Mutations in a minibinder against a DUF3108 domain-containing protein

The binder covered a face of the DUF3108 domain-containing protein built from strands and their connecting loops, where aromatic and aliphatic side chains lay among several arginines. The starting design, a 72-residue minibinder, met this surface with its first two helices and the loop that followed them. All structures and binding outcomes described here were computed, not measured.

Target sequence: MIGVVGVLAAGPGAPASFALDAVSIVLPQDAPHYRVGDNWTFERSDPLSGKGRTFTQTVTSVHADGSASLLIGPGGGHLELTSEANVIPNGADARSCGIALHFPLRAGERYEADCMATAPSGMRVQRRAQCEVDGVETVKTKAGAFSAIKITMSGVWQPQYGPGGGPMEETLWYAPSVKRVVREEFQGRLAGRGAPATNAIELVHYDVKP

Starting binder sequence: SAAEDAEELEDAQRLYLAAFAKKSDDPEDRELMDEMLVLFFVYLSSRDAPEFPDDSSLALIRRFRRRFRGRA

In silico complex, binder last:
């Protein structure tokens, strides 16, 4: 398999991506290994409205299968992160939404993700998407520039107990150097209606162990 | 606090489910409920974030709660 690599000209102030050549990054990329104390600060924002809100995630335990439990700040909530860097949201039945990253990541691989998210309120939303691993590119974030693997998702969402849903799109940039998706962009709408709702999540700070 | 704001989102989801079961024919009700449903989808679909609504989401949540609370 010939890996997809980014070719970058040398640039000021971007040490992680500085002086990369066309073959410096090799796919397929294996899953991360979490360590207790690995932590990230993210900012969630709506790109159209501009204002964001930060939150932190810290690995408090690592399980035998390589999955991890994380403490969320502020607020003190918890979440589970699979050994494949997929988030399992809070709630008894939320695990199905954690399969968007399918390791090892192979350029050009396509797969389907079928996810039922359940909130503590009992609200349930299904989404079904075609996923593609597009390749490697440089992503700039408030935490720095990263060589990242881009995964694109396109599909539909449906509330389980409500009116119809509509189309959705999501893009993930997974950076092996920090063991996490460092940027996520999401958009969804009701079919035949209005402007899409949008969301972005971006890495602001990290501290991870090798 | 972010935890209190997340609780407002959760309460709005419960209110939505109750309001949906009542099936109002009012077009303003349906339009606001559609806006809320898309907002809920965005927050439920976030992979790496807790459901901590931002200020614009809170404004919509609070407008929805004012219109539907007490109409049980």
């Amino acid at each position: 398999m010939i890996g997809v690599v980014g070719v970058l000209a040398a640039g000021p102030g971007a040490p992680a991506s500085f002086a990369l050549d066309a073959v410096s990054i090799v796919l397929p990329q294996d899953a991360p290994h979490y360590r207790v104390g690995d932590n990230w600060t993210f900012e969630r924002s709506d790109p159209l409205s501009g204002k964001g809100r930060t939150f932190t995630q810290t690995v408090t335990s690592v399980h035998a299968d390589g999955s991890a439990s994380l403490l969320i700040g502020p607020g003190g909530g918890h979440l589970e992160l699979t050994s494949e860097a997929n988030v399992i949201p809070n709630g008894a039945d939320a695990r199905s939404c954690g399969i968007a990253l399918h390791f090892p990541l192979r350029a050009g691989e396509r797969y389907e993700a079928d996810c039922m998210a359940t909130a503590p309120s009992g609200m349930r939303v299904q989404r079904r998407a075609q996923c593609e691993v597009d390749g490697v590119e440089t992503v700039k974030t408030k935490a720095g520039a990263f060589s990242a693997i881009k995964i694109t998702m396109s599909g539909v969402w449906q509330p389980q107990y409500g009116p119809g849903g509509g189309p959705m799109e999501e893009t993930l940039w997974y950076a092996p150097s920090v063991k996490r998706v460092v940027r996520e962009e999401f958009q969804g709408r009701l079919a035949g209606r209005g402007a899409p709702a949008t969301n972005a999540i971006e890495l602001v700070h990290y501290d991870v162990k090798p | 606090s972010a935890a209190e704001d997340a609780e407002e989102l959760e309460d709005a989801q419960r209110l939505y489910l109750a309001a949906f079961a009542k099936k109002s024919d009012d077009p303003e009700d349906r339009e606001l409920m559609d806006e809320m449903l898309v907002l809920f989808f965005v927050y439920l679909s976030s992979r790496d974030a807790p459901e901590f609504p931002d200020d614009s989401s809170l404004a919509l949540i609070r407008r929805f709660r004012r219109r539907f609370r007490g109409r049980a």

Each round mutated the running best binder and was compared with it. Round 1 tested R47H in the loop, where the arginine hydrogen-bonded to target N86 and lay against A100, L172 and E184. If this mutation were made, binding would probably be little affected, so the running best stood. Histidine kept the target N86 and L172 contacts and added V181, suggesting that it could fill much of arginine's role.

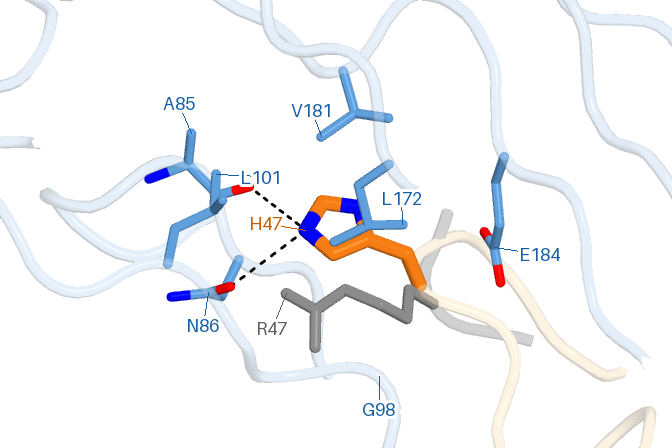
R47H near target N86, L172, V181 and E184, with the old side chain gray, the new one orange and target residues blue. Each close-up shows one of several predicted models, with close polar atoms joined by dashes; a bond that most other predictions lack is treated as absent in the text.

Round 2 tested A2L in helix 1, where alanine only grazed target R53 and P74. The A2L form was predicted to grip the target more tightly and became the running best. Leucine rested on target P74, its longer nonpolar side chain probably covering surface that alanine could hardly reach.

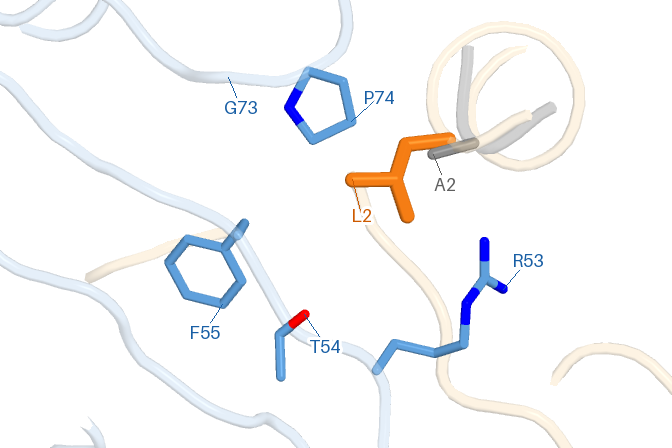
A2L near target R53, F55 and P74.

Round 3 tested D5M+R14H in helix 1. Binder D5 formed a salt bridge with target R53, while binder R14 touched target S121 and hydrogen-bonded to the P120 backbone. Our calculations indicated that the pair disfavored complex formation, and it was dropped. Methionine still touched target R53 and histidine S121, but both polar interactions were gone, and either loss could have mattered.

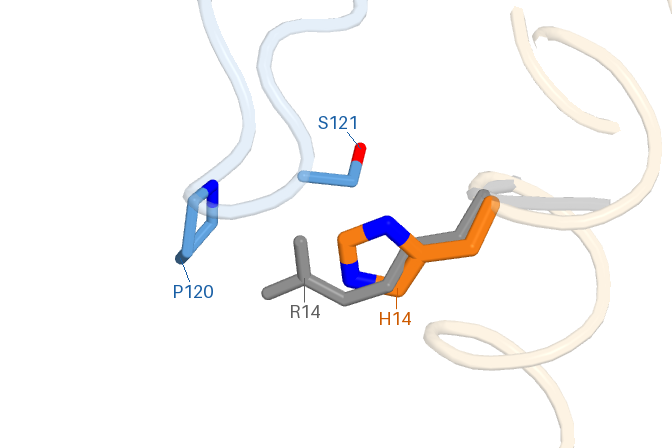
R14H beside target P120 and S121.

Round 4 tested D48L+D54S in the loop. Binder D48 paired with target R180 but sat near the like-charged E184, and binder D54 contacted target R44, S45 and D46. These mutations would probably improve binding, and both were carried forward. Leucine nestled against target F42, V181 and I201, while serine touched target D46, which gained hydrogen bonds from binder D55 and S56. Better nonpolar packing and the removal of acids near target acids may both have contributed.

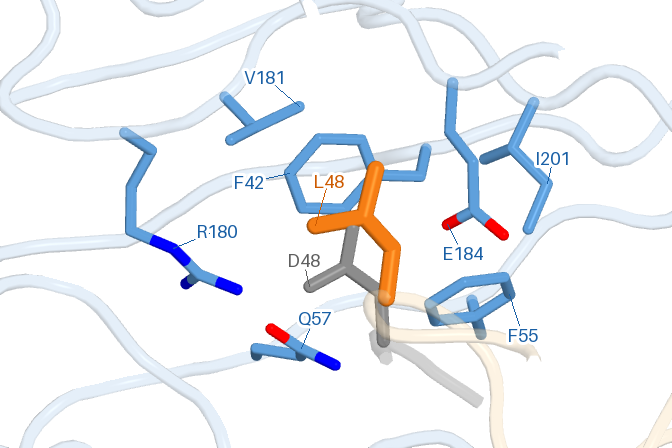
D48L among target F42, R180, V181, E184 and I201.

Round 5 tested R14L+P53G. Binder R14 still contacted target P120 and S121, and binder P53, in the loop, made a backbone hydrogen bond to target R53. This form was predicted to grip far less tightly and was discarded. It could not be placed reliably on the target, so its contacts offered no explanation. Leucine cannot make arginine's side-chain hydrogen bond, and glycine may have loosened the loop.

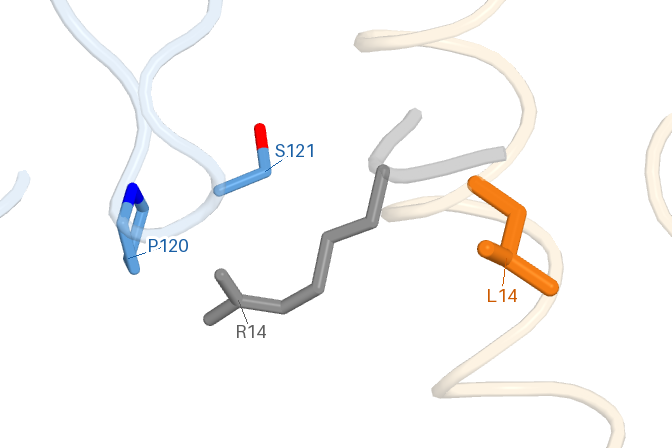
R14L near target P120 and S121, with the variant laid onto the earlier design's pose.

Round 6 tested L48M, replacing the leucine that lay against target F42, V181 and I201. The calculations indicated a roughly neutral effect on complex formation, and leucine stayed. Methionine reached the same three residues, consistent with a site that accepted either nonpolar shape.

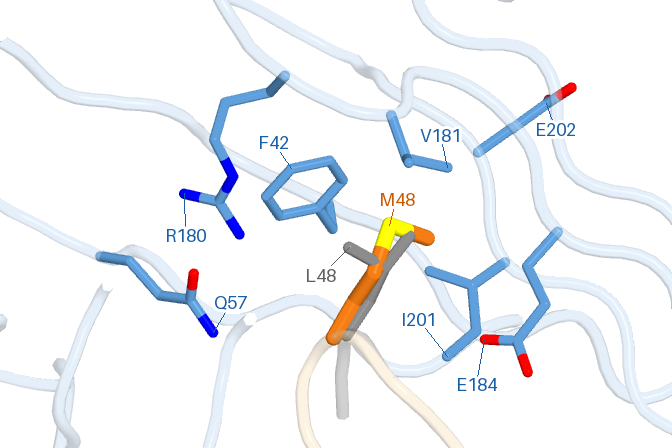
L48M among target F42, V181, E184 and I201.

Round 7 tested F20S in helix 1, where the ring rested on target Y161 and G162. Binding would probably be left much as it was, and the mutation was not kept. Serine made no lasting target contact, which suggested that the ring had contributed little.

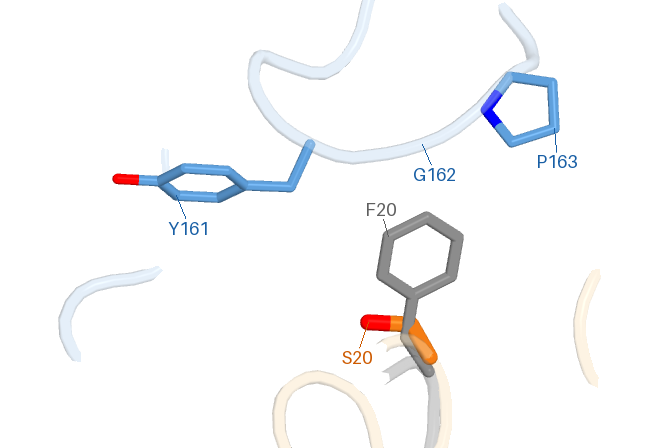
F20S beside target Y161, G162 and P163.

Round 8 tested A6R+P50G. Binder A6, in helix 1, had no stable target contact, and binder P50, in the loop, only brushed target L79. This form was predicted to hold the target more tightly and became the running best. Arginine hydrogen-bonded to the target G76 backbone, and glycine made a backbone hydrogen bond to target R44 as binder A49 lost one. Added reach, loop flexibility or both could explain the gain.

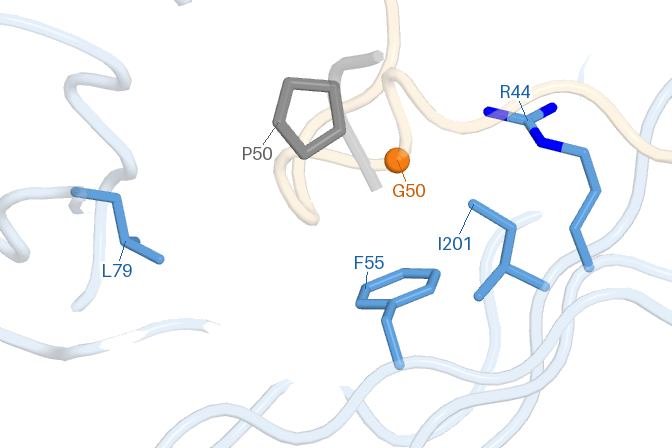
P50G near target R44, F55 and L79.

Round 9 tested F20Y+G50D, altering the ring on target Y161 and G162 and the glycine bonded to target R44. Our calculations indicated that the pair disfavored association, and it was dropped. Tyrosine kept the ring's contacts and added a hydrogen bond, whereas aspartate lost the target R44 bond and met L79 and N90. Position 50 was therefore the likelier cause, although it was not isolated.

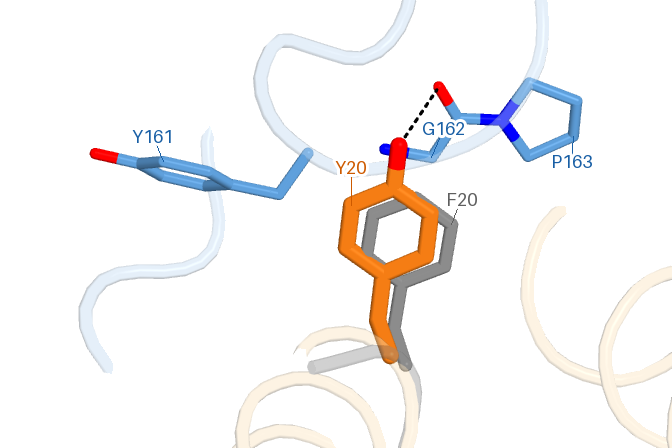
F20Y beside target Y161, G162 and P163.

Round 10 tested D5H+Y16D in helix 1, replacing the salt-bridge partner of target R53 and a tyrosine lying on target M123. If both were introduced, binding would probably be severely compromised, so neither was kept. Histidine scarcely reached target R53, aspartate made no steady contact, and binder L2 lost much of its packing. The helix may have been weakened at two attachment points.

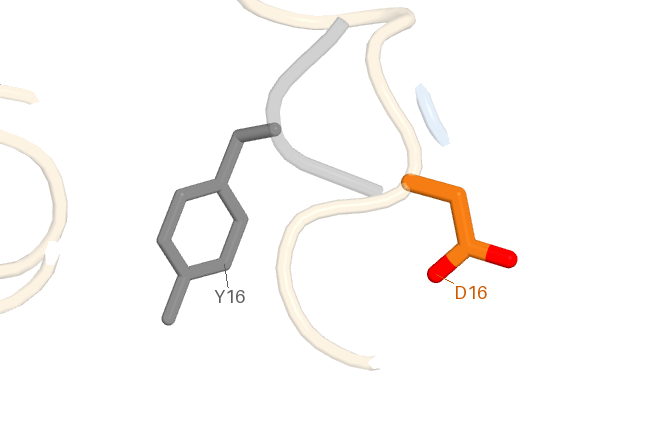
Y16D, with the old binder laid onto the new pose and no target residue close enough to be drawn.

Round 11 tested L44Y+L58Q. Binder L44, in helix 2, sat against target A119, M123 and V125, while binder L58, in helix 3, grazed target R53. This form was expected to grip far less tightly and was discarded. Tyrosine touched target A119 and P120 but left M123 and V125, suggesting a poor fit for the larger ring. Glutamine still grazed target R53, though an effect on the binder's fold could not be excluded.

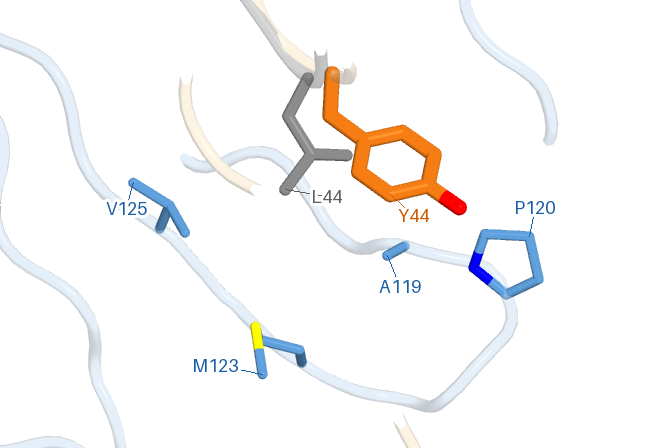
L44Y near target A119, P120, M123 and V125.

Round 12 tested F20A, again removing the ring from target Y161 and G162. The calculations showed little effect on complex formation, and the running best was unchanged. Like serine, alanine had no steady target contact, strengthening the inference that the ring was dispensable.

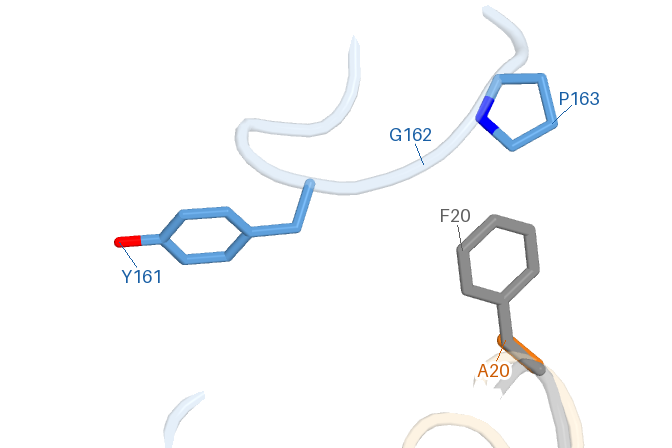
F20A beside target Y161, G162 and P163.

Round 13 tested R14Q+L37H. Binder R14 touched target S121, and binder L37, in helix 2, lay against target W157, P159 and P163. These mutations would probably impair binding greatly, and they were dropped. Both new residues kept those contacts, and histidine added target L190 and a hydrogen bond to the G164 backbone, so the contacts did not explain the decline. Burying a polar ring may have been costly, as may losing the charge at position 14.

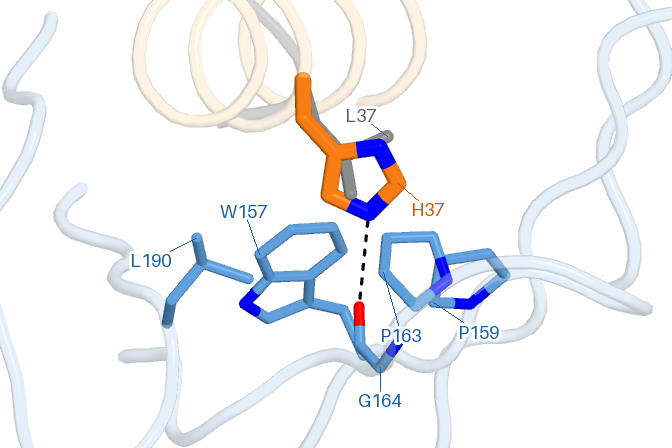
L37H among target W157, P159, P163, G164 and L190.

Round 14 tested F41V+L48M. Binder F41, in helix 2, spanned target V125, R127, W157, M168 and F186, and binder L48 lay on target F42, V181 and I201. This form was predicted to grip about as tightly and was not adopted. Methionine preserved leucine's contacts, while valine retained only target W157 and F186. Since L48M alone had been roughly neutral earlier, the large ring appeared less important than its contacts implied.

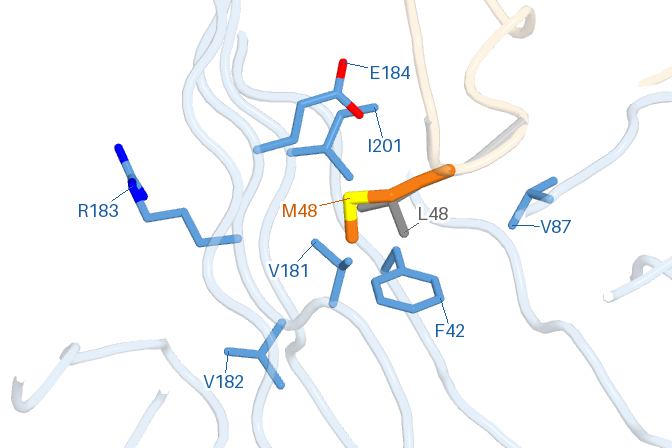
L48M near target F42, V181, E184 and I201.

Round 15 tested L2I+Q13L in helix 1. Binder L2 by then touched target R53, F55, P74 and G76, and binder Q13 hydrogen-bonded to target S121 and lay on M123. Our calculations indicated that the pair disfavored complex formation, and it was set aside. Isoleucine kept only target P74, and leucine could not make glutamine's hydrogen bond. Either the altered branching or the lost polar group could have been responsible.

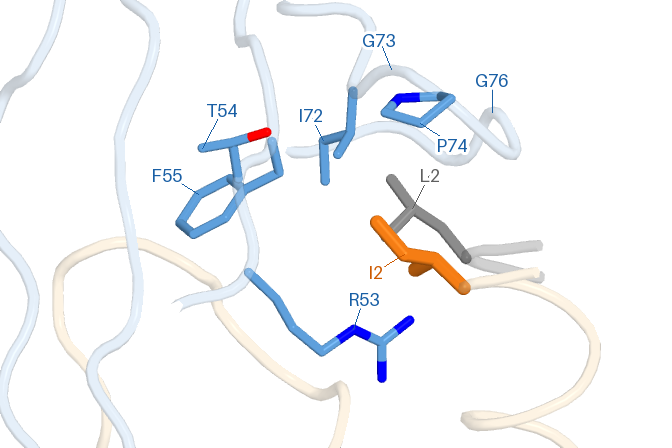
L2I near target R53, F55, P74 and G76.

Round 16 tested A3G+Y43W. Binder A3, in helix 1, skimmed target G75, and binder Y43, in helix 2, rested on target R44. Binding would probably be greatly weakened, and neither mutation was kept. Glycine had no steady contact, tryptophan only grazed target R44 and A119, and binder L2 lost target F55 and G76. The bulkier ring may have fitted poorly, and glycine may have frayed helix 1.

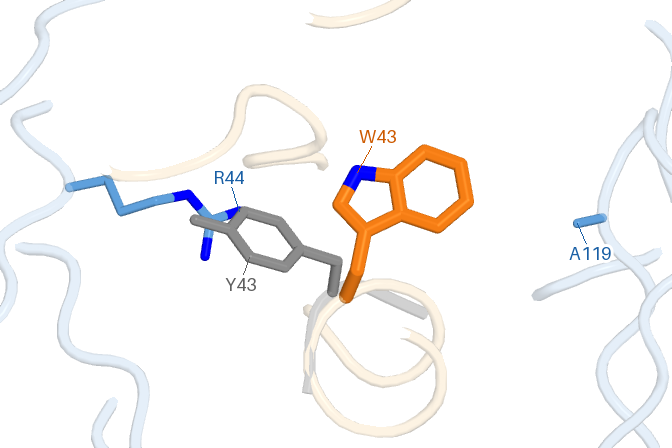
Y43W near target R44 and A119.

Round 17 tested F52M in the loop, where the ring lay against target F55, I72 and G76. The F52M form was predicted to grip less tightly and was dropped. Methionine gained a backbone hydrogen bond to target R44 but packed only on F55, and binder L2 lost target R53, F55 and G76. The ring probably both filled this patch and helped seat the start of helix 1.

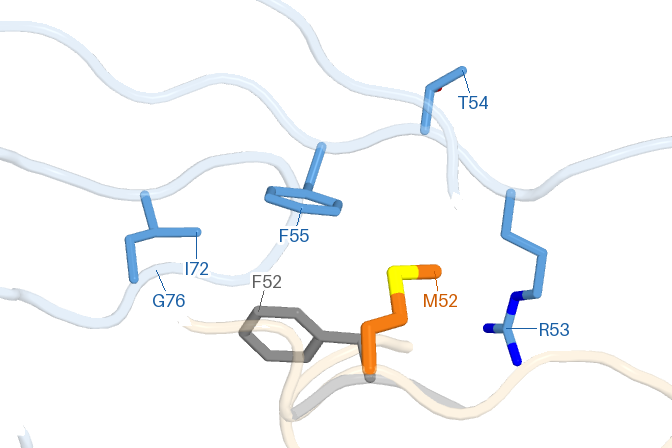
F52M near target F55, I72 and G76.

The best design overall came from round 8 and carried A2L+A6R+D48L+P50G+D54S. It was predicted to bind far better than the starting design, with a confidently modelled interface.

Final binder sequence: SLAEDREELEDAQRLYLAAFAKKSDDPEDRELMDEMLVLFFVYLSSRLAGEFPSDSSLALIRRFRRRFRGRA

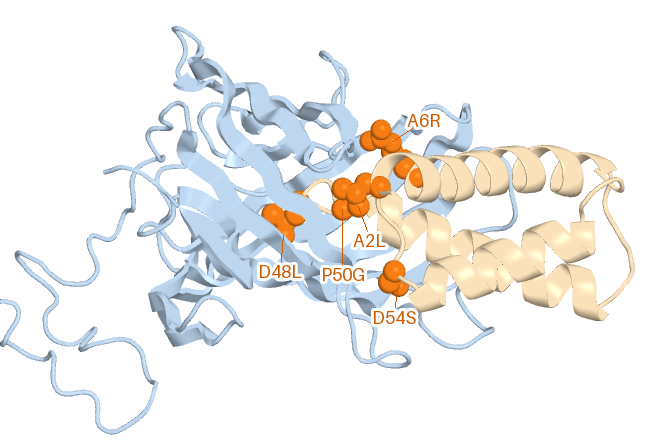
The whole final complex, with the target pale blue, the binder pale orange and side chains that differ from the start as orange spheres.

The predictions favored leucine at binder position 2 and phenylalanine at 52, both near target F55, and these preferences rested on single mutations. They also favored leucine or methionine at binder position 48, against target F42, V181 and I201, along with R6, G50 and S54, although each of these positions first improved as part of a pair. Binder position 20 tolerated small residues, 47 accepted histidine, and 41 apparently accepted valine.

Paired mutations gave less certain support for keeping binder L37 and L44 on the nonpolar surfaces around target W157 and M123, the rings of binder Y16 and Y43, and the polar binder residues D5, facing target R53, and Q13 and R14, facing target S121. With the same caution, the predictions argued against acids at binder positions 16, 48 and 50, larger rings at 43 and 44, histidine at 37, and glycine at 3 or 53.